Side-chain replacements in a minibinder against a nuclear transport factor 2 family protein

The target is a nuclear transport factor 2 family protein from Bacillaceae.

Target sequence: MKPEEKLEIHEVIYKAAHGYDAHNVEMLTACFAEESVMTIRVGGGDLIGPYDGLEAVLNFMKRAMKRQTDKRLHQISNIFFEEEGEEVAVALSSLTLFSTDNETCRLLSTGIYRDEVVKVNGSWKISRRHLDIELPV

Starting binder sequence: GVRIRYDPERDVYVFIDSEGEEATISAASLRRYLERGRRFRARNPGDPHLGTYLTLYLSFLLGLSPEEARAAVRQLD

Co-folded model of the target and the binder:
């Protein structure tokens, strides 16, 4: 995998976070493949999802955006590749999630994303995303 | 607000938001989240707004605000 492709994948992961935080559905949509799948697990509990397909993935996030009254910041860090293929790659990244309302900013959770990314018509997109969420304490 | 009922056939709790959207949590996971929440509050006395695993779980499942999720948790605790 070429260095410029790694940078593109980094940007897709960052844009998925920014798109959610900014309520930018167009940016968020562009990050995911048509047949994408998303799952979440909180503290080793029940699996949330699967949200199977782009429509299901986007509807999940849009519903959360609509109801959330706090300002969220999905800070992404520590991106590295677990697998680097010509048409498929696996990236891990760390999430630090902040929530701000009124006069309070607080650390809401930490997490690990595992993203399978695929090359679709020359552009890299998330095809499978799993998020493991933990509380900071 | 959020309505909560127990379904003994599936051994799950069903959370229903004001729009009628439903989400479930297994009884085993609910017990785990409640116990971890009690430990967290014991370690952090005087902060009733600290998040819990159940608050996060409900936020992801139903898209609840933090306040809505905490209010639902208080019904159980």
């Amino acid at each position: 995998m070429k260095p410029e492709e790694k940078l593109e994948i980094h940007e897709v992961i960052y844009k998925a976070a920014h798109g959610y935080d900014a309520h930018n559905v167009e940016m968020l949509t562009a990050c995911f493949a048509e047949e994408s799948v998303m799952t979440i697990r909180v503290g080793g509990g029940d699996l949330i999802g699967p949200y199977d397909g782009l429509e299901a993935v986007l509807n999940f996030m849009k519903r959360a955006m609509k109801r959330q009254t706090d300002k969220r910041l999905h800070q992404i860090s520590n991106i590295f590749f677990e697998e680097e293929g010509e048409e498929v790659a696996v990236a891990l990244s760390s999430l630090t999630l902040f929530s701000t309302d009124n006069e309070t900013c607080r650390l809401l959770s930490t997490g690990i994303y595992r993203d399978e990314v695929v090359k679709v018509n020359g552009s890299w997109k998330i095809s499978r995303r799993h998020l493991d969420i933990e509380l900071p304490v | 607000g959020v309505r909560i009922r127990y379904d003994p056939e599936r051994d799950v709790y069903v959370f229903i938001d004001s729009e009628g959207e439903e989400a479930t949590i297994s009884a085993a996971s609910l017990r785990r989240y409640l116990e971890r929440g009690r430990r967290f509050r014991a370690r952090n006395p005087g902060d009733p707004h600290l998040g819990t695993y159940l608050t996060l779980y409900l936020s992801f499942l139903l898209g609840l605000s933090p306040e809505e999720a905490r209010a639902a948790v208080r019904q159980l605790d």

All structures here are predicted, and every effect on binding is computed from them rather than measured.

The first variant changes H to I at binder position 49, and computed binding holds steady. This loop histidine lies against target R106 and hydrogen-bonds to it through the backbone. Isoleucine keeps no consistent contact, which suggests that the interaction is dispensable. The starting design stays.

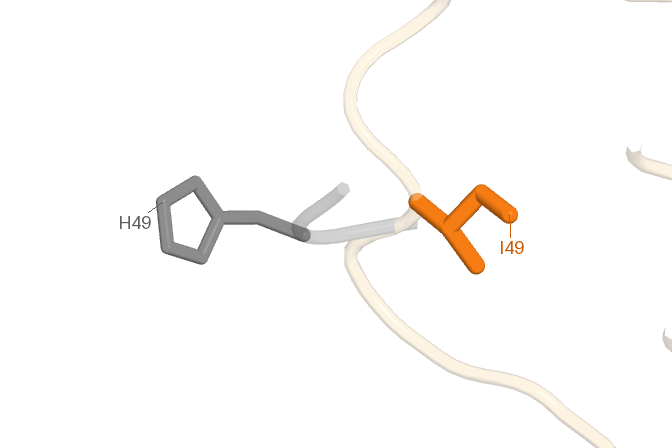
H to I at position 49, with the old binder overlaid on the new pose, the old side chain gray and the new orange; target residues, otherwise blue, are too distant to be drawn. In every panel, a dashed line is a polar contact in that particular model; the discussion ignores those that don't recur across predictions.

Y to V at position 53 together with Y to K at position 57 makes predicted binding weaker. In the binder's second helix, Y53 touches target V42, G43, E134 and L135, while Y57 touches target V42, D46 and I48. The variant cannot be placed reliably on the target, so its contacts are unknown, and it is dropped.

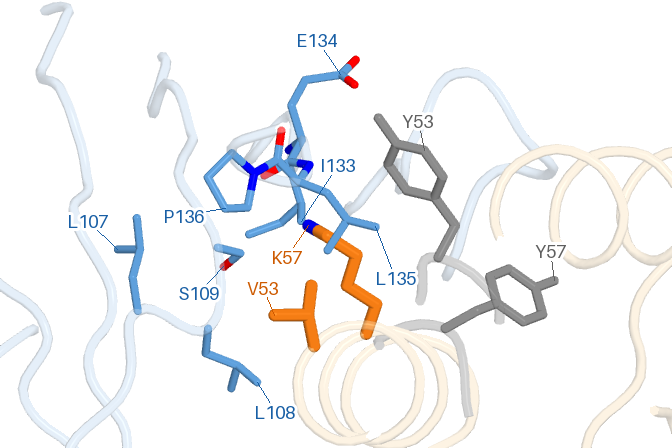
Y to V at position 53 and Y to K at position 57, overlaid on the earlier design's pose near target L108, I133, E134 and L135.

G to Q at position 63 is predicted to be tolerated. The loop glycine only grazes the target, whereas glutamine rests against target F60 and R63 and hydrogen-bonds to the F60 backbone. Binder Y53 meanwhile loses some packing, which may offset the gain. Glycine stays.

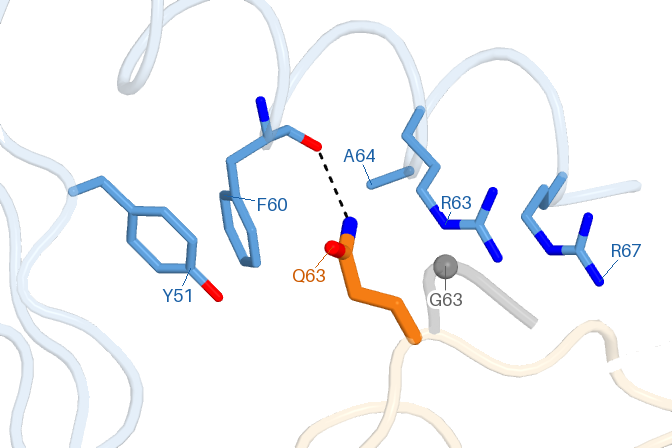
G to Q at position 63, beside target F60, R63, A64 and R67.

With F to I at position 60, computed binding goes up. The phenylalanine, in the second helix, contacts target I40 and I133. Isoleucine keeps both and also reaches I48 and the target's own F60, so its branched shape probably fits this hydrophobic patch better than a flat ring. This becomes the best design so far.

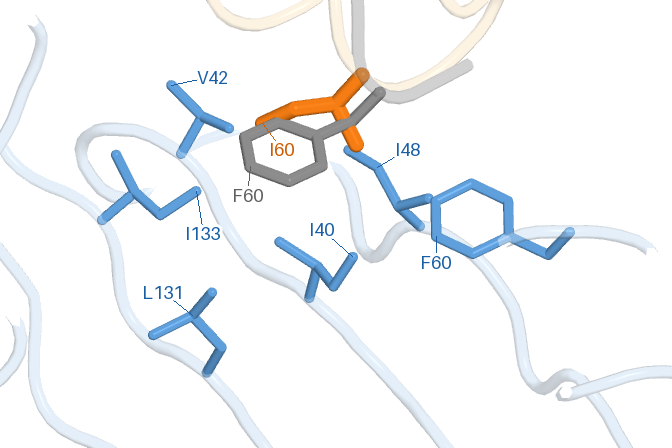
F to I at binder position 60, among target I40, I48, F60 and I133.

Combining H to E at position 49 with L to Q at position 62 is predicted to be damaging. Binder E49 gains a salt bridge to target R106, but position 62 loses its backbone hydrogen bonds to target R63 and R67, and binder Y53 lets go of target E134. Either replacement could be responsible, and neither is kept.

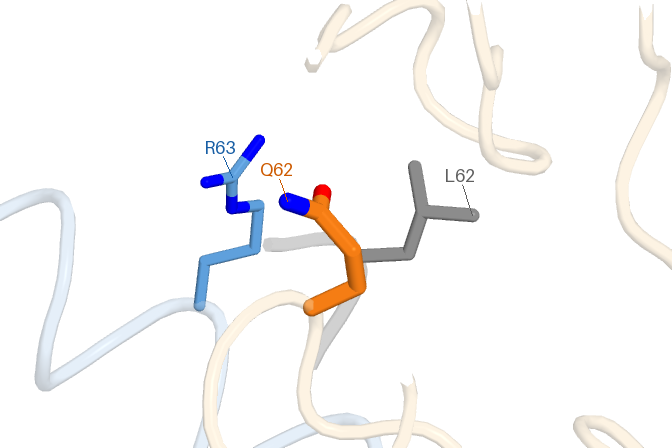
L to Q at position 62, with target R63.

S to T at position 29 and F to R at position 40 together make predicted binding stronger. Both lie in the first helix. Like serine, threonine hydrogen-bonds to target D46, and with its extra methyl group it also packs against G45 and D46. Arginine lies against target L135, where phenylalanine only skimmed P136. Their contributions cannot be separated here, and both are carried forward.

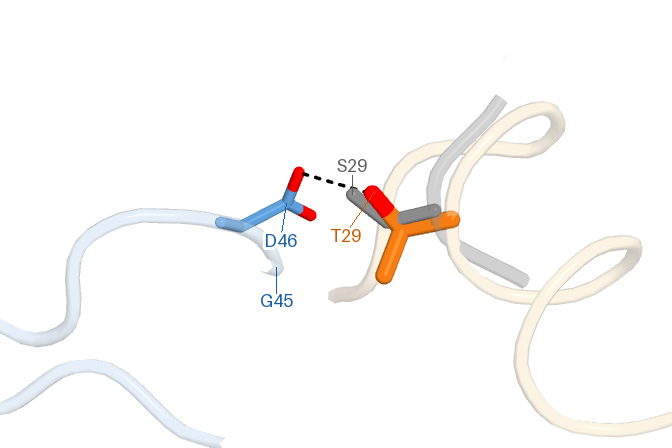
S to T at position 29, next to target G45 and D46.

L to A at position 61 is predicted to be advantageous. Alanine preserves leucine's contact with target I48 and its backbone hydrogen bond to target R63, while neighboring binder I60 regains a contact with I48 lost in the previous step. The smaller side chain may let the second helix settle more snugly. It joins the best design so far.

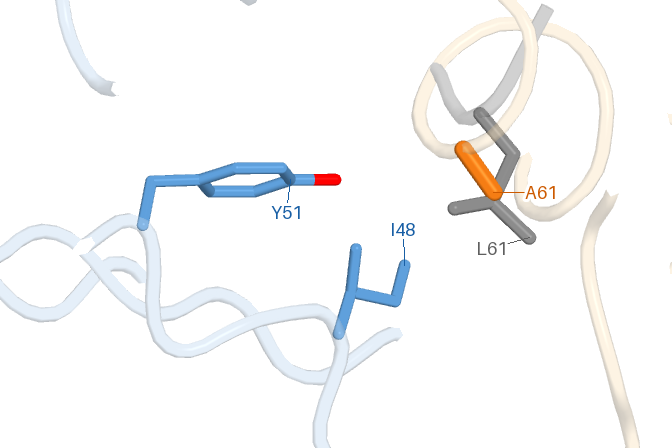
L to A at position 61, near target I48 and Y51.

P to L at position 66 leaves computed binding about the same. Proline, in the third helix, just brushes target D70 and R72, while leucine reaches target L108. Binder L56 also gains L108 but gives up target V42 and I133, so packing seems merely redistributed. The variant is set aside.

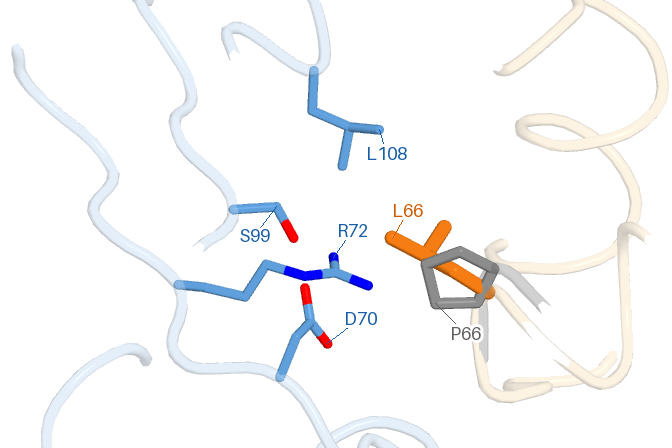
P to L at position 66, with target D70, R72, S99 and L108.

After Y to K at position 53, predicted binding is much weaker. Lysine forms a salt bridge with target E134 and a hydrogen bond to the P136 backbone, but loses the ring's packing against E134 and L135. Binder Y33, R36 and R40 lose contacts too. The new charge pair apparently cannot repay this wider disruption, and tyrosine stays.

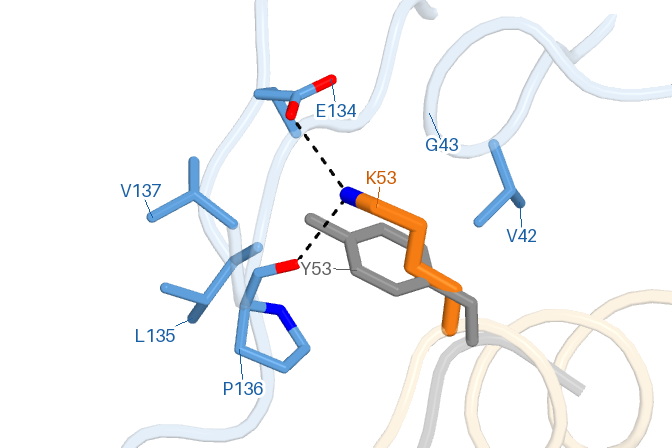
Y to K at position 53, among target G43, E134, L135 and P136.

Y to E at position 33 with S to Q at position 65 sends computed binding sharply down. Binder Y33, in the first helix, covers target V42 and G45 and hydrogen-bonds to the V42 backbone, whereas glutamate finds no stable partner. Loop residue Q65 gains a hydrogen bond to target D70. Losing the ring is the likelier cause, though it is not tested alone. Both replacements are discarded.

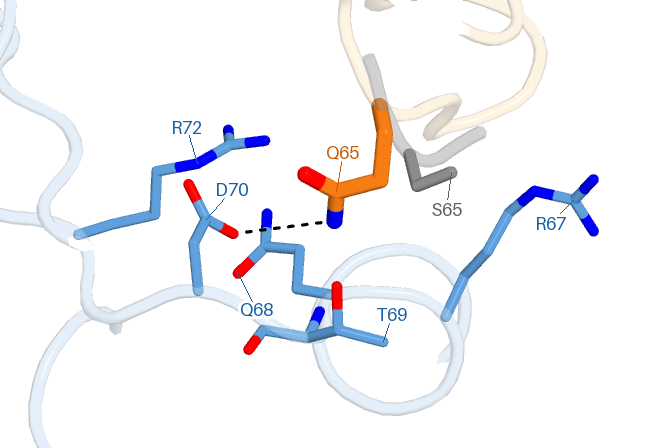
S to Q at position 65, near target R67, Q68 and D70.

On its own, Y to V at position 53 is predicted to be tolerated. Valine scarcely reaches the target, giving up tyrosine's packing and its hydrogen bond to target E134, and the contacts do not explain why this costs so little. The result casts suspicion on lysine at position 57 in the earlier pair, although the binder has since changed. Valine is not adopted.

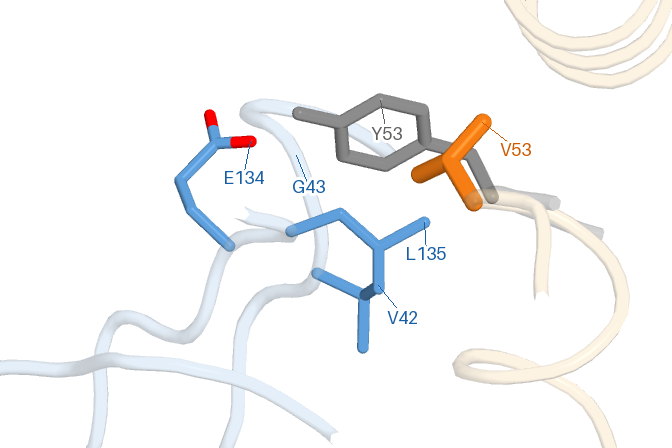
Y to V at position 53, with target V42, G43, E134 and L135.

When G to V at position 51 accompanies P to L at position 66, computed binding goes up. The loop glycine hardly meets target L135, but valine packs against both L108 and L135, and binder L66 also meets L108. Since L66 alone made no clear difference, valine appears to supply the gain, by itself or by jointly covering these hydrophobic residues. Both enter the best design so far.

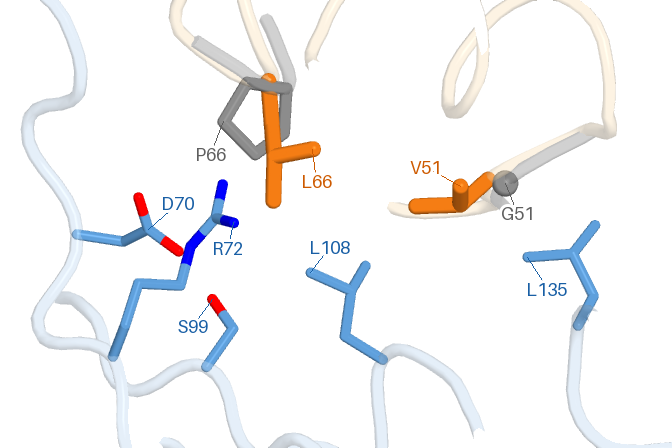
G to V at position 51 and P to L at position 66, with target D70, R72, L108 and L135.

R to F at position 40 plus Y to E at position 53 leaves predicted binding essentially unchanged. Phenylalanine rests on target P136 instead of L135. Glutamate still touches target V42 and L135 but lacks tyrosine's hydrogen bonds. New contacts elsewhere, including those from binder R36 and R43 to target V137, may compensate. The pair is not kept.

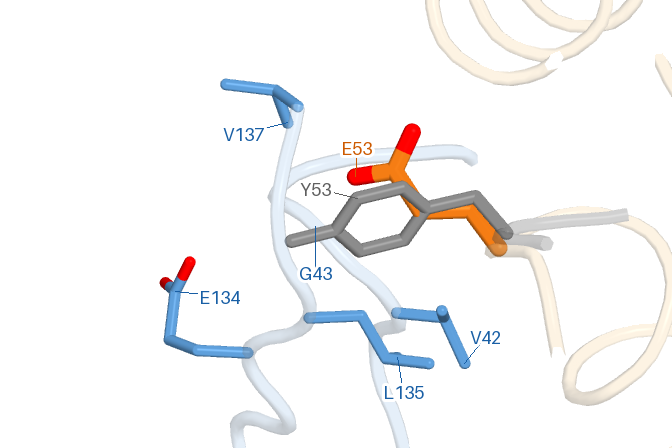
Y to E at position 53, near target V42, E134, L135 and V137.

Y to A at position 53 is predicted to be damaging. In the best design so far, tyrosine spans target V42, G43, E134 and L135, hydrogen-bonding to E134 and the L135 backbone. Alanine touches only L135, and binder R36 loses its bonds to target G43 and E134. These combined losses probably account for the drop, and tyrosine remains.

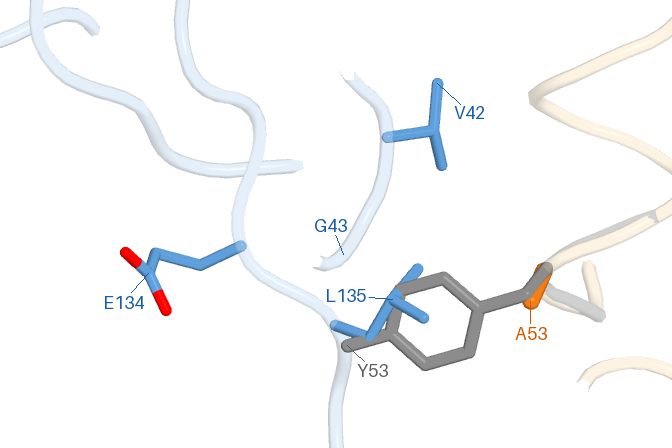
Y to A at position 53, beside target V42, G43, E134 and L135.

With Y to F at position 53, computed binding goes down. The ring packs against the same target residues, but without the hydroxyl the hydrogen bonds disappear, and binder R36 again loses its bonds to G43 and E134. A ring here may need its polar anchor, although the tolerated valine and glutamate show that these bonds are not always required. Phenylalanine is rejected.

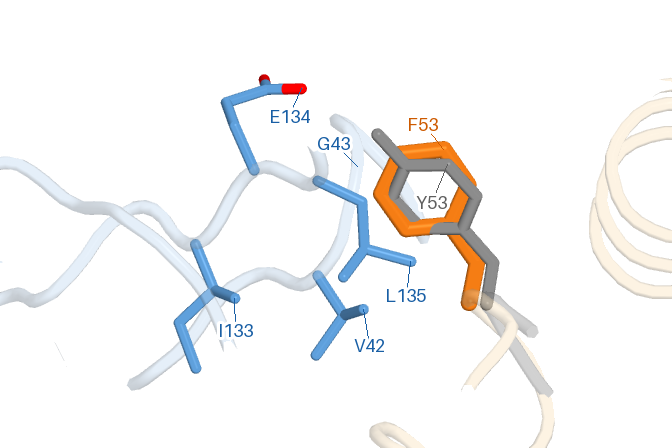
Y to F at position 53, among target V42, G43, E134 and L135.

R to K at position 36 and Y to F at position 57 are together predicted to be tolerated. Lysine gives up arginine's salt bridge to target E134 and hydrogen bond to the G43 backbone, while phenylalanine keeps target I48 but loses V42. Those contacts seem expendable while the rest of the interface holds. Neither replacement is carried forward.

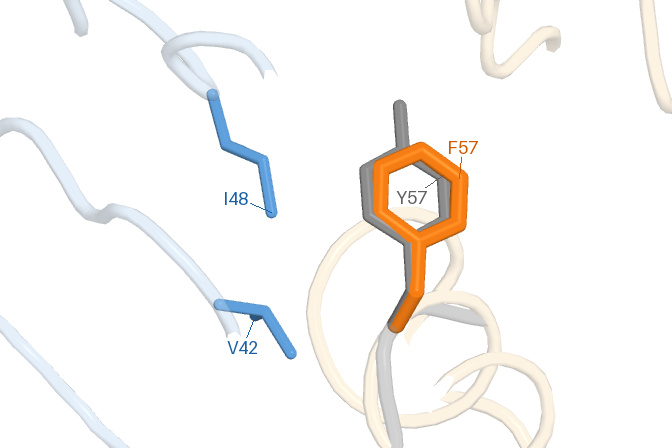
Y to F at position 57, with target V42 and I48.

S to Q at position 65, made alone, leaves computed binding level. Serine only skirts the target, and glutamine adds a hydrogen bond to the target R67 backbone without evident benefit. This supports blaming the earlier sharp drop on the loss of binder Y33. Serine stays.

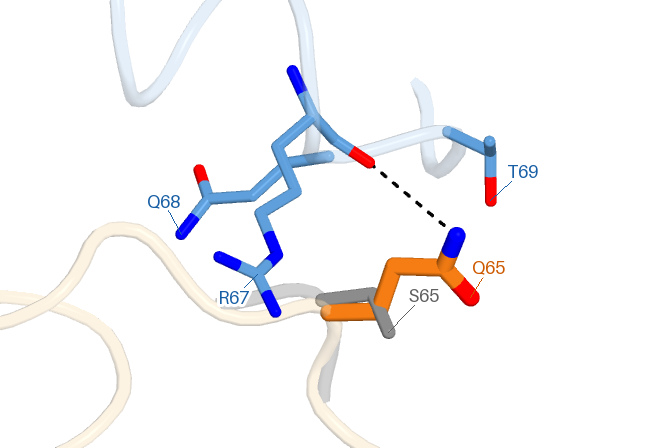
S to Q at position 65, beside target R67, Q68 and T69.

After R to L at position 40, predicted binding is much the same. Arginine lies along target L135 and hydrogen-bonds to the P136 backbone, whereas leucine makes only glancing contact with L135. Arginine is retained but seems inessential, hinting that T29 mattered more when the two arrived together.

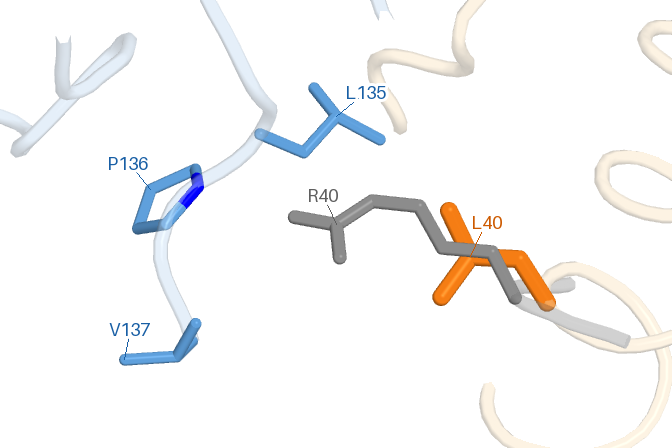
R to L at position 40, near target L135, P136 and V137.

The best design overall carries T29, R40, V51, I60, A61 and L66. Its predicted binding is much stronger than that of the start, and its interface is modelled with confidence.

Its sequence is: GVRIRYDPERDVYVFIDSEGEEATISAATLRRYLERGRRRRARNPGDPHLVTYLTLYLSIALGLSLEEARAAVRQLD

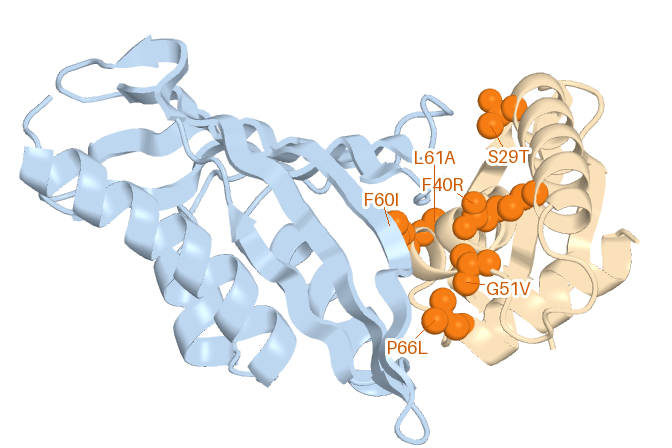
The whole complex, with the target pale blue, the binder pale orange and the side chains that differ from the start as orange spheres.

Against this target, the predictions favor well-fitted hydrophobic side chains. They prefer isoleucine at binder position 60 against target I40, I48, F60 and I133, a small alanine beside it at 61, and valine at 51, accompanied by leucine at 66, over target L108 and L135. In the first helix they favor threonine at 29 against target D46 and tyrosine at 33 against target V42, though both conclusions rest on paired replacements. At 53, nothing tried surpasses tyrosine, which combines packing with hydrogen bonds to target E134 and L135.

Binder positions 36, 40, 49, 63 and 65 appear more forgiving. The predictions argue against lysine, alanine or phenylalanine at 53 and, less certainly, against glutamate at 33, lysine at 57, or glutamate at 49 combined with glutamine at 62. They give little reason to add a salt bridge or hydrogen bond at the expense of existing packing.